# Designing a helical minibinder for a hemerythrin family protein

The target is a hemerythrin family protein from a Gammaproteobacteria bacterium. Its binding site spans several helices and the loops around them, including a stretch near the N-terminus.

Target sequence: MGDNSDTGDTTLISWDETDNLNVGEMDSQHQRLFALVNNLHQAMASPHGIDAVSRALEELVDFTRIHFATEEALMTRYAYPDYAKHREEHQVLLQDVGQLLQRFHDGDVLISFAIELDLEAWALRHIEVSDKPLATFLNTKGVF

The starting binder has 75 residues and meets the site with two helices and a short N-terminal loop.

Starting sequence: RKTAAERHKLRIKITDIQYENYLKELEEELEELQESEEGTEEEIEEAKEKIEQLKEDYVEMRALLIRLLEEAERQ

Folding the sequences together gives this model.
Amino acid sequence: MGDNSDTGDTTLISWDETDNLNVGEMDSQHQRLFALVNNLHQAMASPHGIDAVSRALEELVDFTRIHFATEEALMTRYAYPDYAKHREEHQVLLQDVGQLLQRFHDGDVLISFAIELDLEAWALRHIEVSDKPLATFLNTKGVF
Amino acid sequence: RKTAAERHKLRIKITDIQYENYLKELEEELEELQESEEGTEEEIEEAKEKIEQLKEDYVEMRALLIRLLEEAERQ
């Protein structure tokens, strides 16, 4: 409290019910991703420095991989017709983020902002353009 | 939900805080090297270069974020 540089509201992106795709596992994992993006923002404002940001970045990227694996397993299990295109979008993002993470570890510490910007923009677009059709397809297969 | 302009304002605020925290950390490192008999002239120069690079990167990043904010406010 006191003279701690309270950043106030560091919530960059908030989940709301219009983001739900009506597939429970996807919805819960999307909420977790939004929380991890906001945790990264909080770490960037923290007096703990580079180590706090590094841990937040690692946690966010690790969960992104888990989330993509979950979606890809669903697509495979139910023979989703657009599997290859959807998986390619996942691979492109992970490749892009991996290159930025390497730059962060090489000392480009303010790149954390660029990583966050890419993930936010990508997440919002990917959920609307690619995850929503997947969720609709899964609903036709009785998956909720 | 925040608008694009509100998100960019928050990013500028966070970038300022991040910069101040990193600068303080690097300045403390430089001070320790200068006060230690073990700090080499090369290590001291490298620490100074890190500080100057950080200042340059911050100026460029902040200018970018301001342009993004101005663009968002026109929409």
């Amino acid at each position: 409290m006191g003279d701690n540089s309270d950043t106030g509201d560091t919530t960059l992106i908030s989940w709301d019910e219009t983001d739900n795709l009506n597939v429970g596992e996807m919805d819960s994992q999307h909420q977790r991703l939004f929380a991890l993006v906001n945790n990264l923002h909080q770490a960037m404002a923290s007096p703990h420095g580079i180590d706090a940001v590094s841990r937040a970045l690692e946690e966010l990227v690790d969960f992104t991989r888990i989330h993509f694996a979950t979606e890809e397993a669903l697509m495979t299990r139910y023979a989703y017709p657009d599997y290859a295109k959807h998986r390619e979008e996942h691979q492109v993002l992970l490749q892009d983020v991996g290159q930025l993470l390497q730059r962060f570890h090489d000392g480009d510490v303010l790149i954390s902002f660029a990583i966050e910007l890419d993930l936010e923009a990508w997440a919002l677009r990917h959920i609307e353009v690619s995850d929503k059709p997947l969720a609709t397809f899964l609903n036709t297969k009785g998956v909720f | 939900r925040k608008t694009a302009a509100e998100r960019h304002k928050l990013r500028i605020k966070i970038t300022d805080i991040q910069y101040e925290n990193y600068l303080k950390e690097l300045e403390e490192e430089l001070e320790e090297l200068q006060e230690s008999e073990e700090g080499t002239e090369e290590e001291i120069e490298e620490a100074k270069e890190k500080i100057e690079q950080l200042k340059e990167d911050y100026v460029e990043m902040r200018a970018l974020l301001i342009r993004l904010l101005e663009e968002a406010e026109r929409q």

Every structure and outcome here comes from prediction, and no binding has been measured. Each mutant is made from, and compared with, the current lead, meaning the best design so far.

## R1->N

Does predicted binding survive R1->N intact? No, it weakens. R1, in the binder's opening loop, forms salt bridges with the target's D16 and D19. Asparagine instead hydrogen-bonds to the backbone of target S14, apparently a poor exchange for charge pairing. R1 stays.

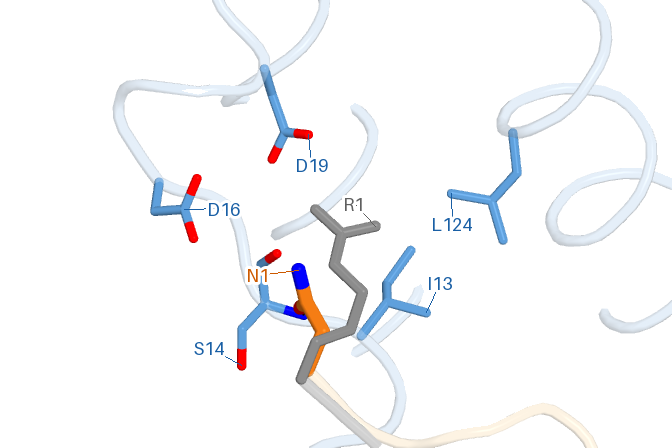
R1->N near target S14, D16 and D19, with the old side chain in gray, the new one in orange and target residues in blue. Throughout, dashed lines are the polar contacts of just the one model drawn; only those that persist from model to model count as bonds in the text.

## R7->E

Is the R7->E mutant predicted to bind more strongly than the current lead? No, more weakly. In the binder's first helix, R7 lies against target L12 and E120 and forms a salt bridge with the latter. Glutamate cannot be placed with confidence, so its contacts are uncertain, but repulsion from E120 is a plausible cause. R7 stays.

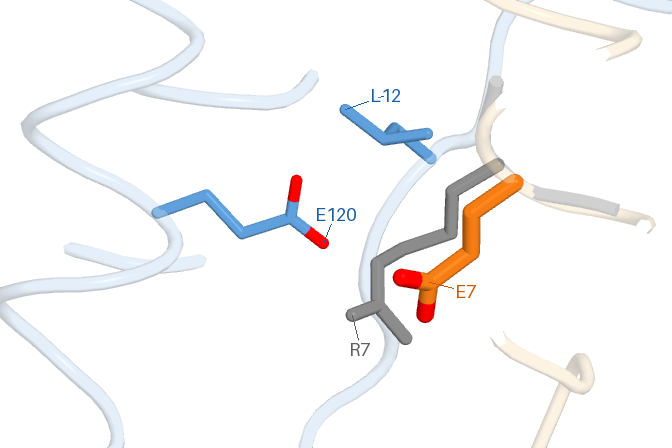
R7->E with target L12 and E120.

## L68->F

Does L68->F sacrifice predicted binding strength? No, strength is preserved. L68, in the binder's second helix, only grazes target L117, and phenylalanine finds no lasting contact. The extra bulk seems to have nothing to work with, and the change is not kept.

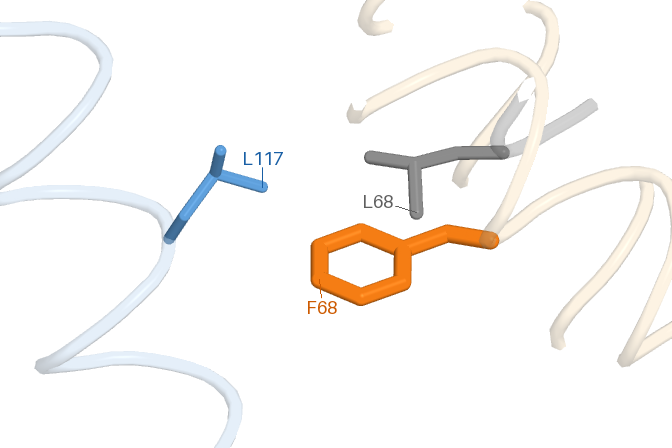
L68->F with target L117.

## Q18->F

What is the predicted binding outcome of Q18->F? An improvement. Q18, in the binder's first helix, rests on target M44 and L110. Phenylalanine keeps those partners and reaches I50, V109 and F113, a hydrophobic patch that probably suits a ring better than a polar amide.

Elsewhere, binder M61 now meets target A114 and binder L68 settles against target L117. Binder N21 loses its hydrogen bond to the backbone of target S46, and binder Y22 leaves target G49. This mutant becomes the current lead.

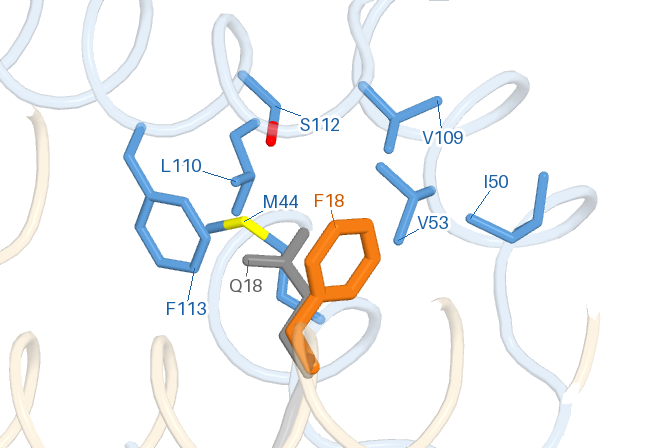
Q18->F among target M44, I50, V109, L110 and F113.

## K2->Q/R7->M

Does predicted binding come through K2->Q/R7->M intact? No, it weakens. The binder's K2 forms a salt bridge with target D9 and a hydrogen bond to the backbone of T11, whereas glutamine merely brushes T11 and L12. M7 retains arginine's packing against target L12 and E120 but cannot form its salt bridge. Binder M61 also leaves target A114. Lost charge pairing is the likely cost, though its share at each position is unknown. Neither change is kept.

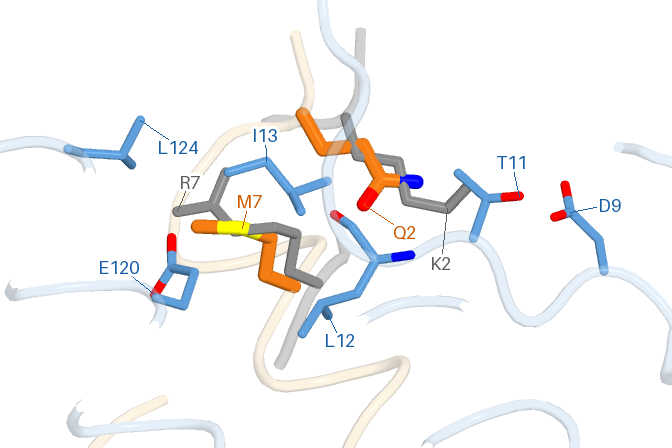
K2->Q/R7->M with target D9, T11, L12 and E120.

## L10->Q/F18->M

Is L10->Q/F18->M expected to be a stronger binder than the current lead? No, about equivalent. The binder's L10 touches target T10, L12 and H41, and glutamine retains only H41. M18 stays on target M44 and L110 but gives up the rest of the ring's patch.

The pose also shifts. Binder R1 gains target L124, while binder R7 leaves target L12. Binder K2 trades its bonds to target D9 and T11 for a hydrogen bond to the L12 backbone and packing against E120. These new contacts may offset the losses, which makes either change hard to judge alone. The lead stands.

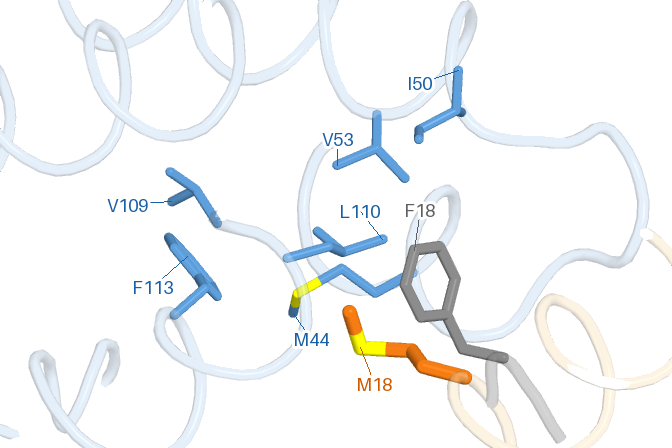
F18->M among target M44, I50, V109, L110 and F113.

## K2->Q/R7->V

Does K2->Q/R7->V cost predicted binding strength? Yes, strength is lost. Binder Q2 again gives up lysine's bonds to target D9 and T11. The short V7 touches target L12 but no longer reaches E120. Both changes remove a positive charge that faces an acidic residue, which probably explains the decline, and both are dropped.

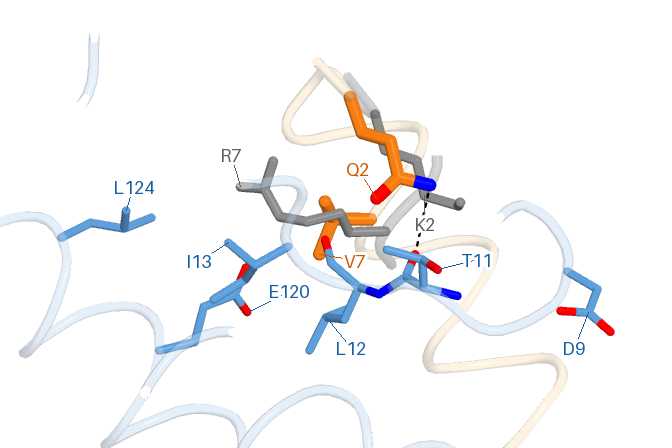
K2->Q/R7->V with target D9, T11, L12 and E120.

## R7->M/K50->G

How does predicted binding respond to R7->M/K50->G? With a reduction. Binder M7 again lies against target L12 and E120 without a salt bridge. Position 50, in the binder's second helix, has no stable target contact as either lysine or glycine. The missing charge at 7 is a likely cause, even with K2 present, but glycine could also loosen the helix. Neither change is carried forward.

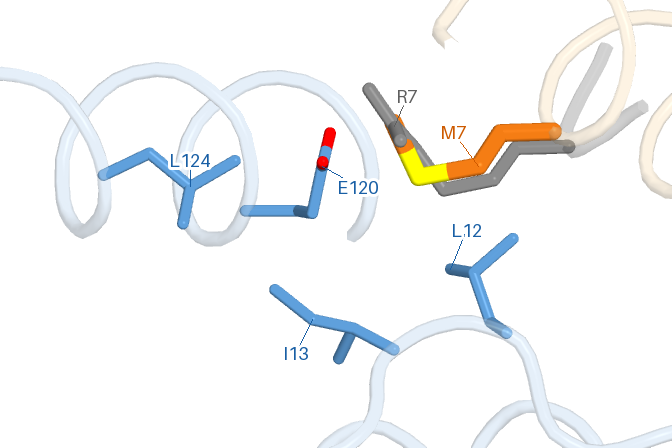
R7->M with target L12 and E120.

## R7->W

Does predicted binding survive R7->W intact? No, it weakens. Tryptophan contacts target L12 but loses arginine's packing and salt bridge with E120. Other binder contacts go too: K2 with target D9, R11 with target L12, and I14 with target A45. Bulk appears to be no substitute for positive charge here, so R7 remains.

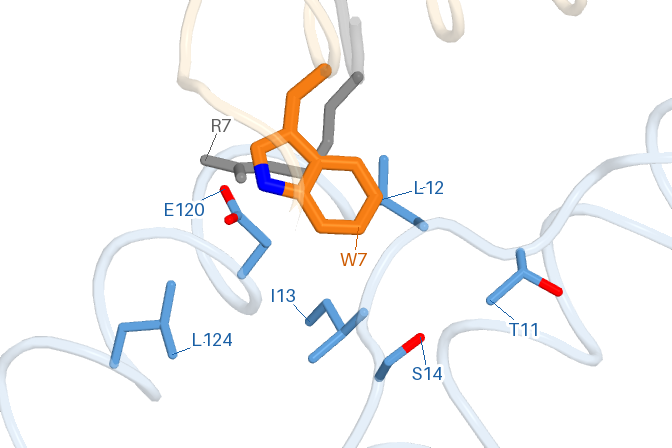
R7->W with target L12 and E120.

## Y22->D

Is Y22->D predicted to bind more tightly than the current lead? No, less tightly. Y22, in the binder's first helix, covers target I50 and V109, which aspartate scarcely reaches. A short, charged side chain is probably a poor match for these nonpolar residues. Binder N21 regains its hydrogen bond to the target's S46 backbone, while binder M61 loses target A114. Y22 stays.

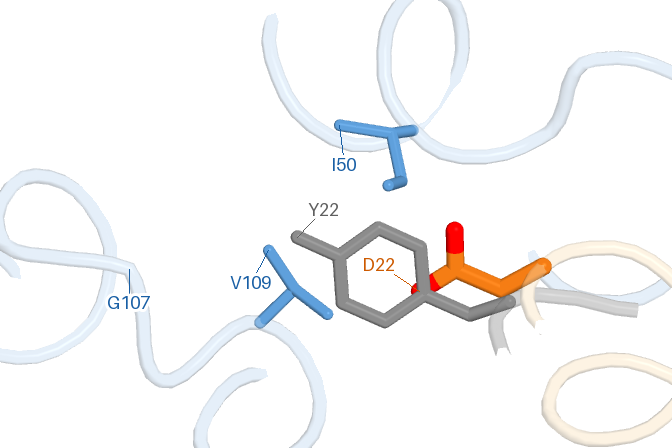
Y22->D with target I50 and V109.

## L54->K/L65->A

Does L54->K/L65->A sacrifice predicted binding strength? Yes, it does. In the binder's second helix, L54 rests on target L110 and L65 on target L117. Lysine replaces its share of that packing with a hydrogen bond to the backbone of target G107, and alanine makes no persistent contact. Binder I14, F18 and L68 also lose target A45, L110 and L117, respectively. Reduced hydrophobic packing probably explains the result, though neither change can be singled out. Both leucines stay.

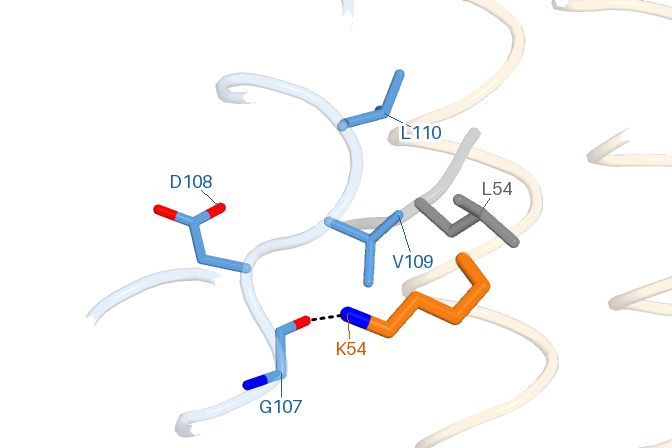
L54->K with target G107, D108 and L110.

## I14->V/I17->F

What is the predicted binding outcome of I14->V/I17->F? A large improvement. Both positions lie in the binder's first helix. V14 keeps isoleucine's contacts with target H41, M44 and A45 and adds F113. Where I17 only skims target T7 and A45, F17 lies against A45 and S46. The smaller valine may let the helix seat better while the ring adds surface, but this mutant cannot divide the credit. It becomes the current lead.

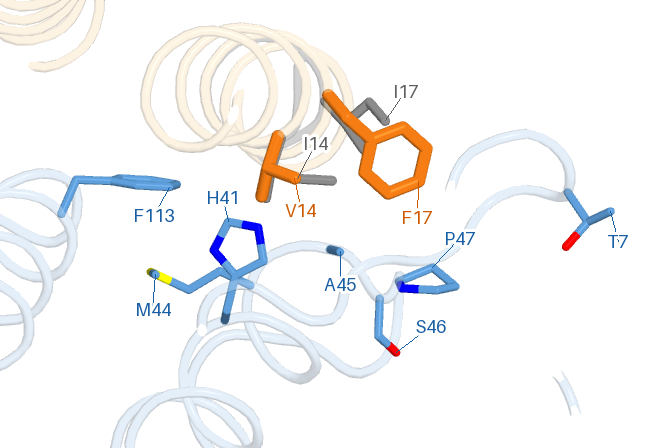
I14->V/I17->F with target H41, M44, A45, S46 and F113.

## F17->L

Does predicted binding hold up under F17->L? Yes, it is essentially intact. Leucine loses the ring's contacts with target A45 and S46 and makes no stable replacements. Those contacts therefore seem dispensable, which hints that V14 matters in the preceding gain without proving it. The lead keeps F17.

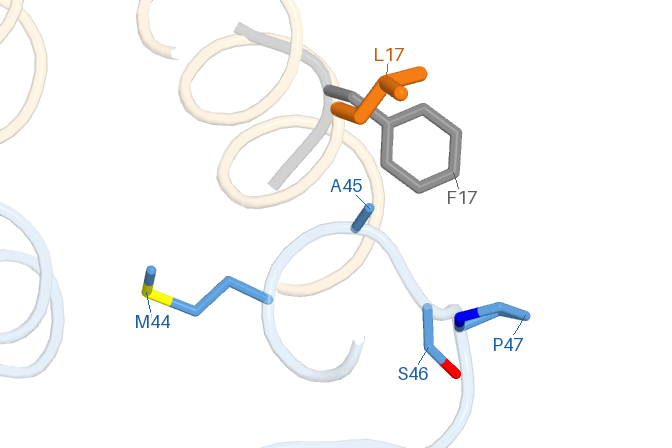
F17->L with target A45 and S46.

## R7->N/V14->I

Is R7->N/V14->I expected to be a stronger binder than the current lead? No, far weaker. Binder N7 touches target L12 and hydrogen-bonds to its backbone and to E120, but the salt bridge is gone. Binder I14 meets the same target residues as valine: H41, M44, A45 and F113. Binder R1 also loses its salt bridge with target D16, and binder R11 leaves target F113.

The decline fits the other replacements of R7. Isoleucine's extra bulk may add to it, although its contacts do not show how. Both changes are dropped.

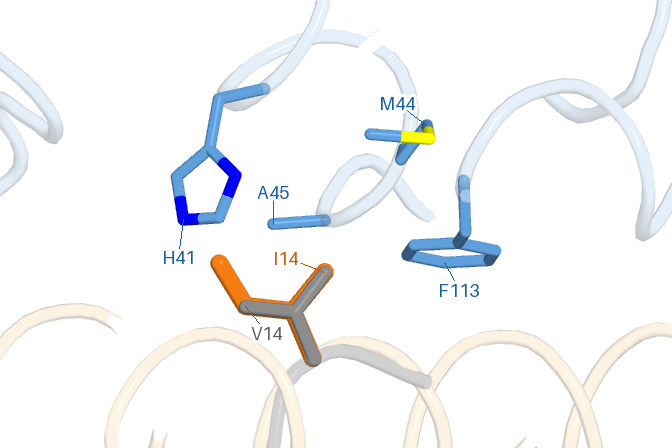
V14->I with target H41, M44, A45 and F113.

## T15->L

Does T15->L sacrifice predicted binding strength? No, strength improves. T15, in the binder's first helix, touches target F113. Leucine spans both F113 and L110, and binder F18 now also reaches target V53. Replacing a small polar side chain with a longer nonpolar one probably fills out the hydrophobic patch. This mutant becomes the current lead.

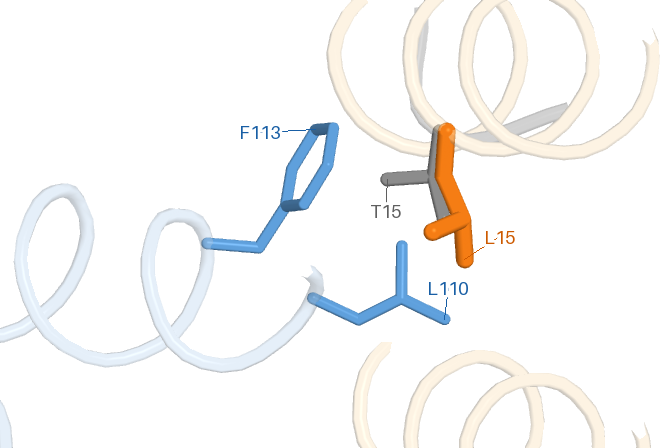
T15->L with target L110 and F113.

## D57->N

What does D57->N do to predicted binding? It brings no meaningful shift. D57, in the binder's second helix, sits close to the like-charged target D108. Asparagine removes that repulsion and hydrogen-bonds to D108. The chemistry looks favorable, so the contacts leave the flat result unexplained. D57 stays.

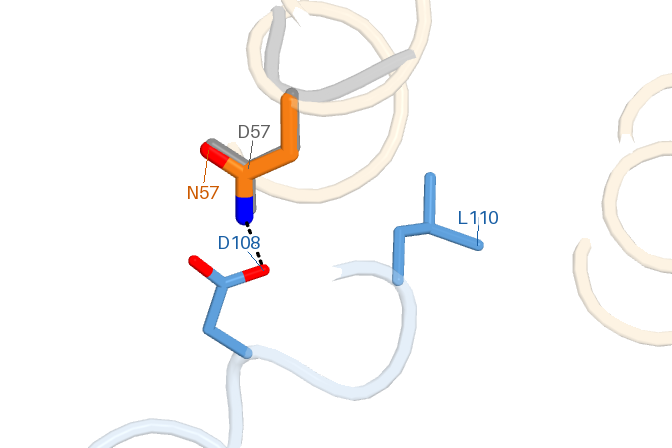
D57->N with target D108 and L110.

## N21->D

Does predicted binding survive N21->D intact? Yes, at about the same level. N21, in the binder's first helix, has no stable target contact in the current lead. Aspartate touches target P47 and hydrogen-bonds to the backbone of H48, while binder F18 loses target V53. Gain and loss may cancel, and the change is not kept.

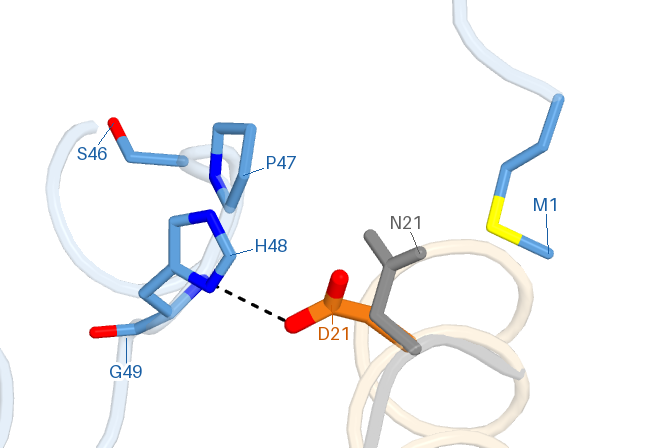
N21->D with target P47 and H48.

## The resulting design

The best design carries I14->V/T15->L/I17->F/Q18->F. It is predicted to bind far better than the starting binder, with a confidently modelled interface.

Final sequence: RKTAAERHKLRIKVLDFFYENYLKELEEELEELQESEEGTEEEIEEAKEKIEQLKEDYVEMRALLIRLLEEAERQ

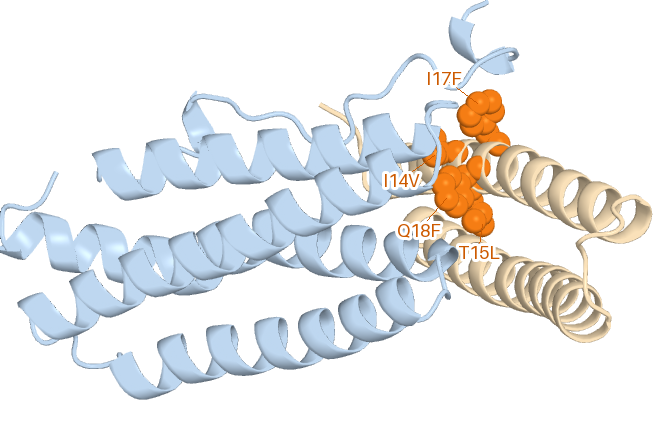
The whole final complex, with the target in pale blue, the binder in pale orange and side chains that differ from the start as orange spheres.

## What this target wants from a binder

The predictions favor positive charge at the binder's N-terminal end and nonpolar side chains further along. Binder R1 pairs with target D16 and D19, and binder R7 with target E120; each fares worse when replaced alone. Binder K2 pairs with target D9, though it is only changed alongside R7. Binder R11 pairs with target E116 and E120 but is never varied.

Against the target's hydrophobic patch of M44, I50, V53, V109, L110 and F113, the predictions favor phenylalanine at binder position 18, leucine at 15 and tyrosine at 22. Valine at 14 with phenylalanine at 17 is a strongly favored combination, although leucine serves about as well at 17. The second helix adds nonpolar support, with binder L54 on target L110, M61 on target F113, and L65 and L68 on target L117.

The predictions argue against removing the charge at binder position 1 or 7, putting aspartate at 22, or replacing L54 and L65 together with lysine and alanine. New hydrogen bonds at 21 or 57 and a larger ring at 68 bring no predicted benefit.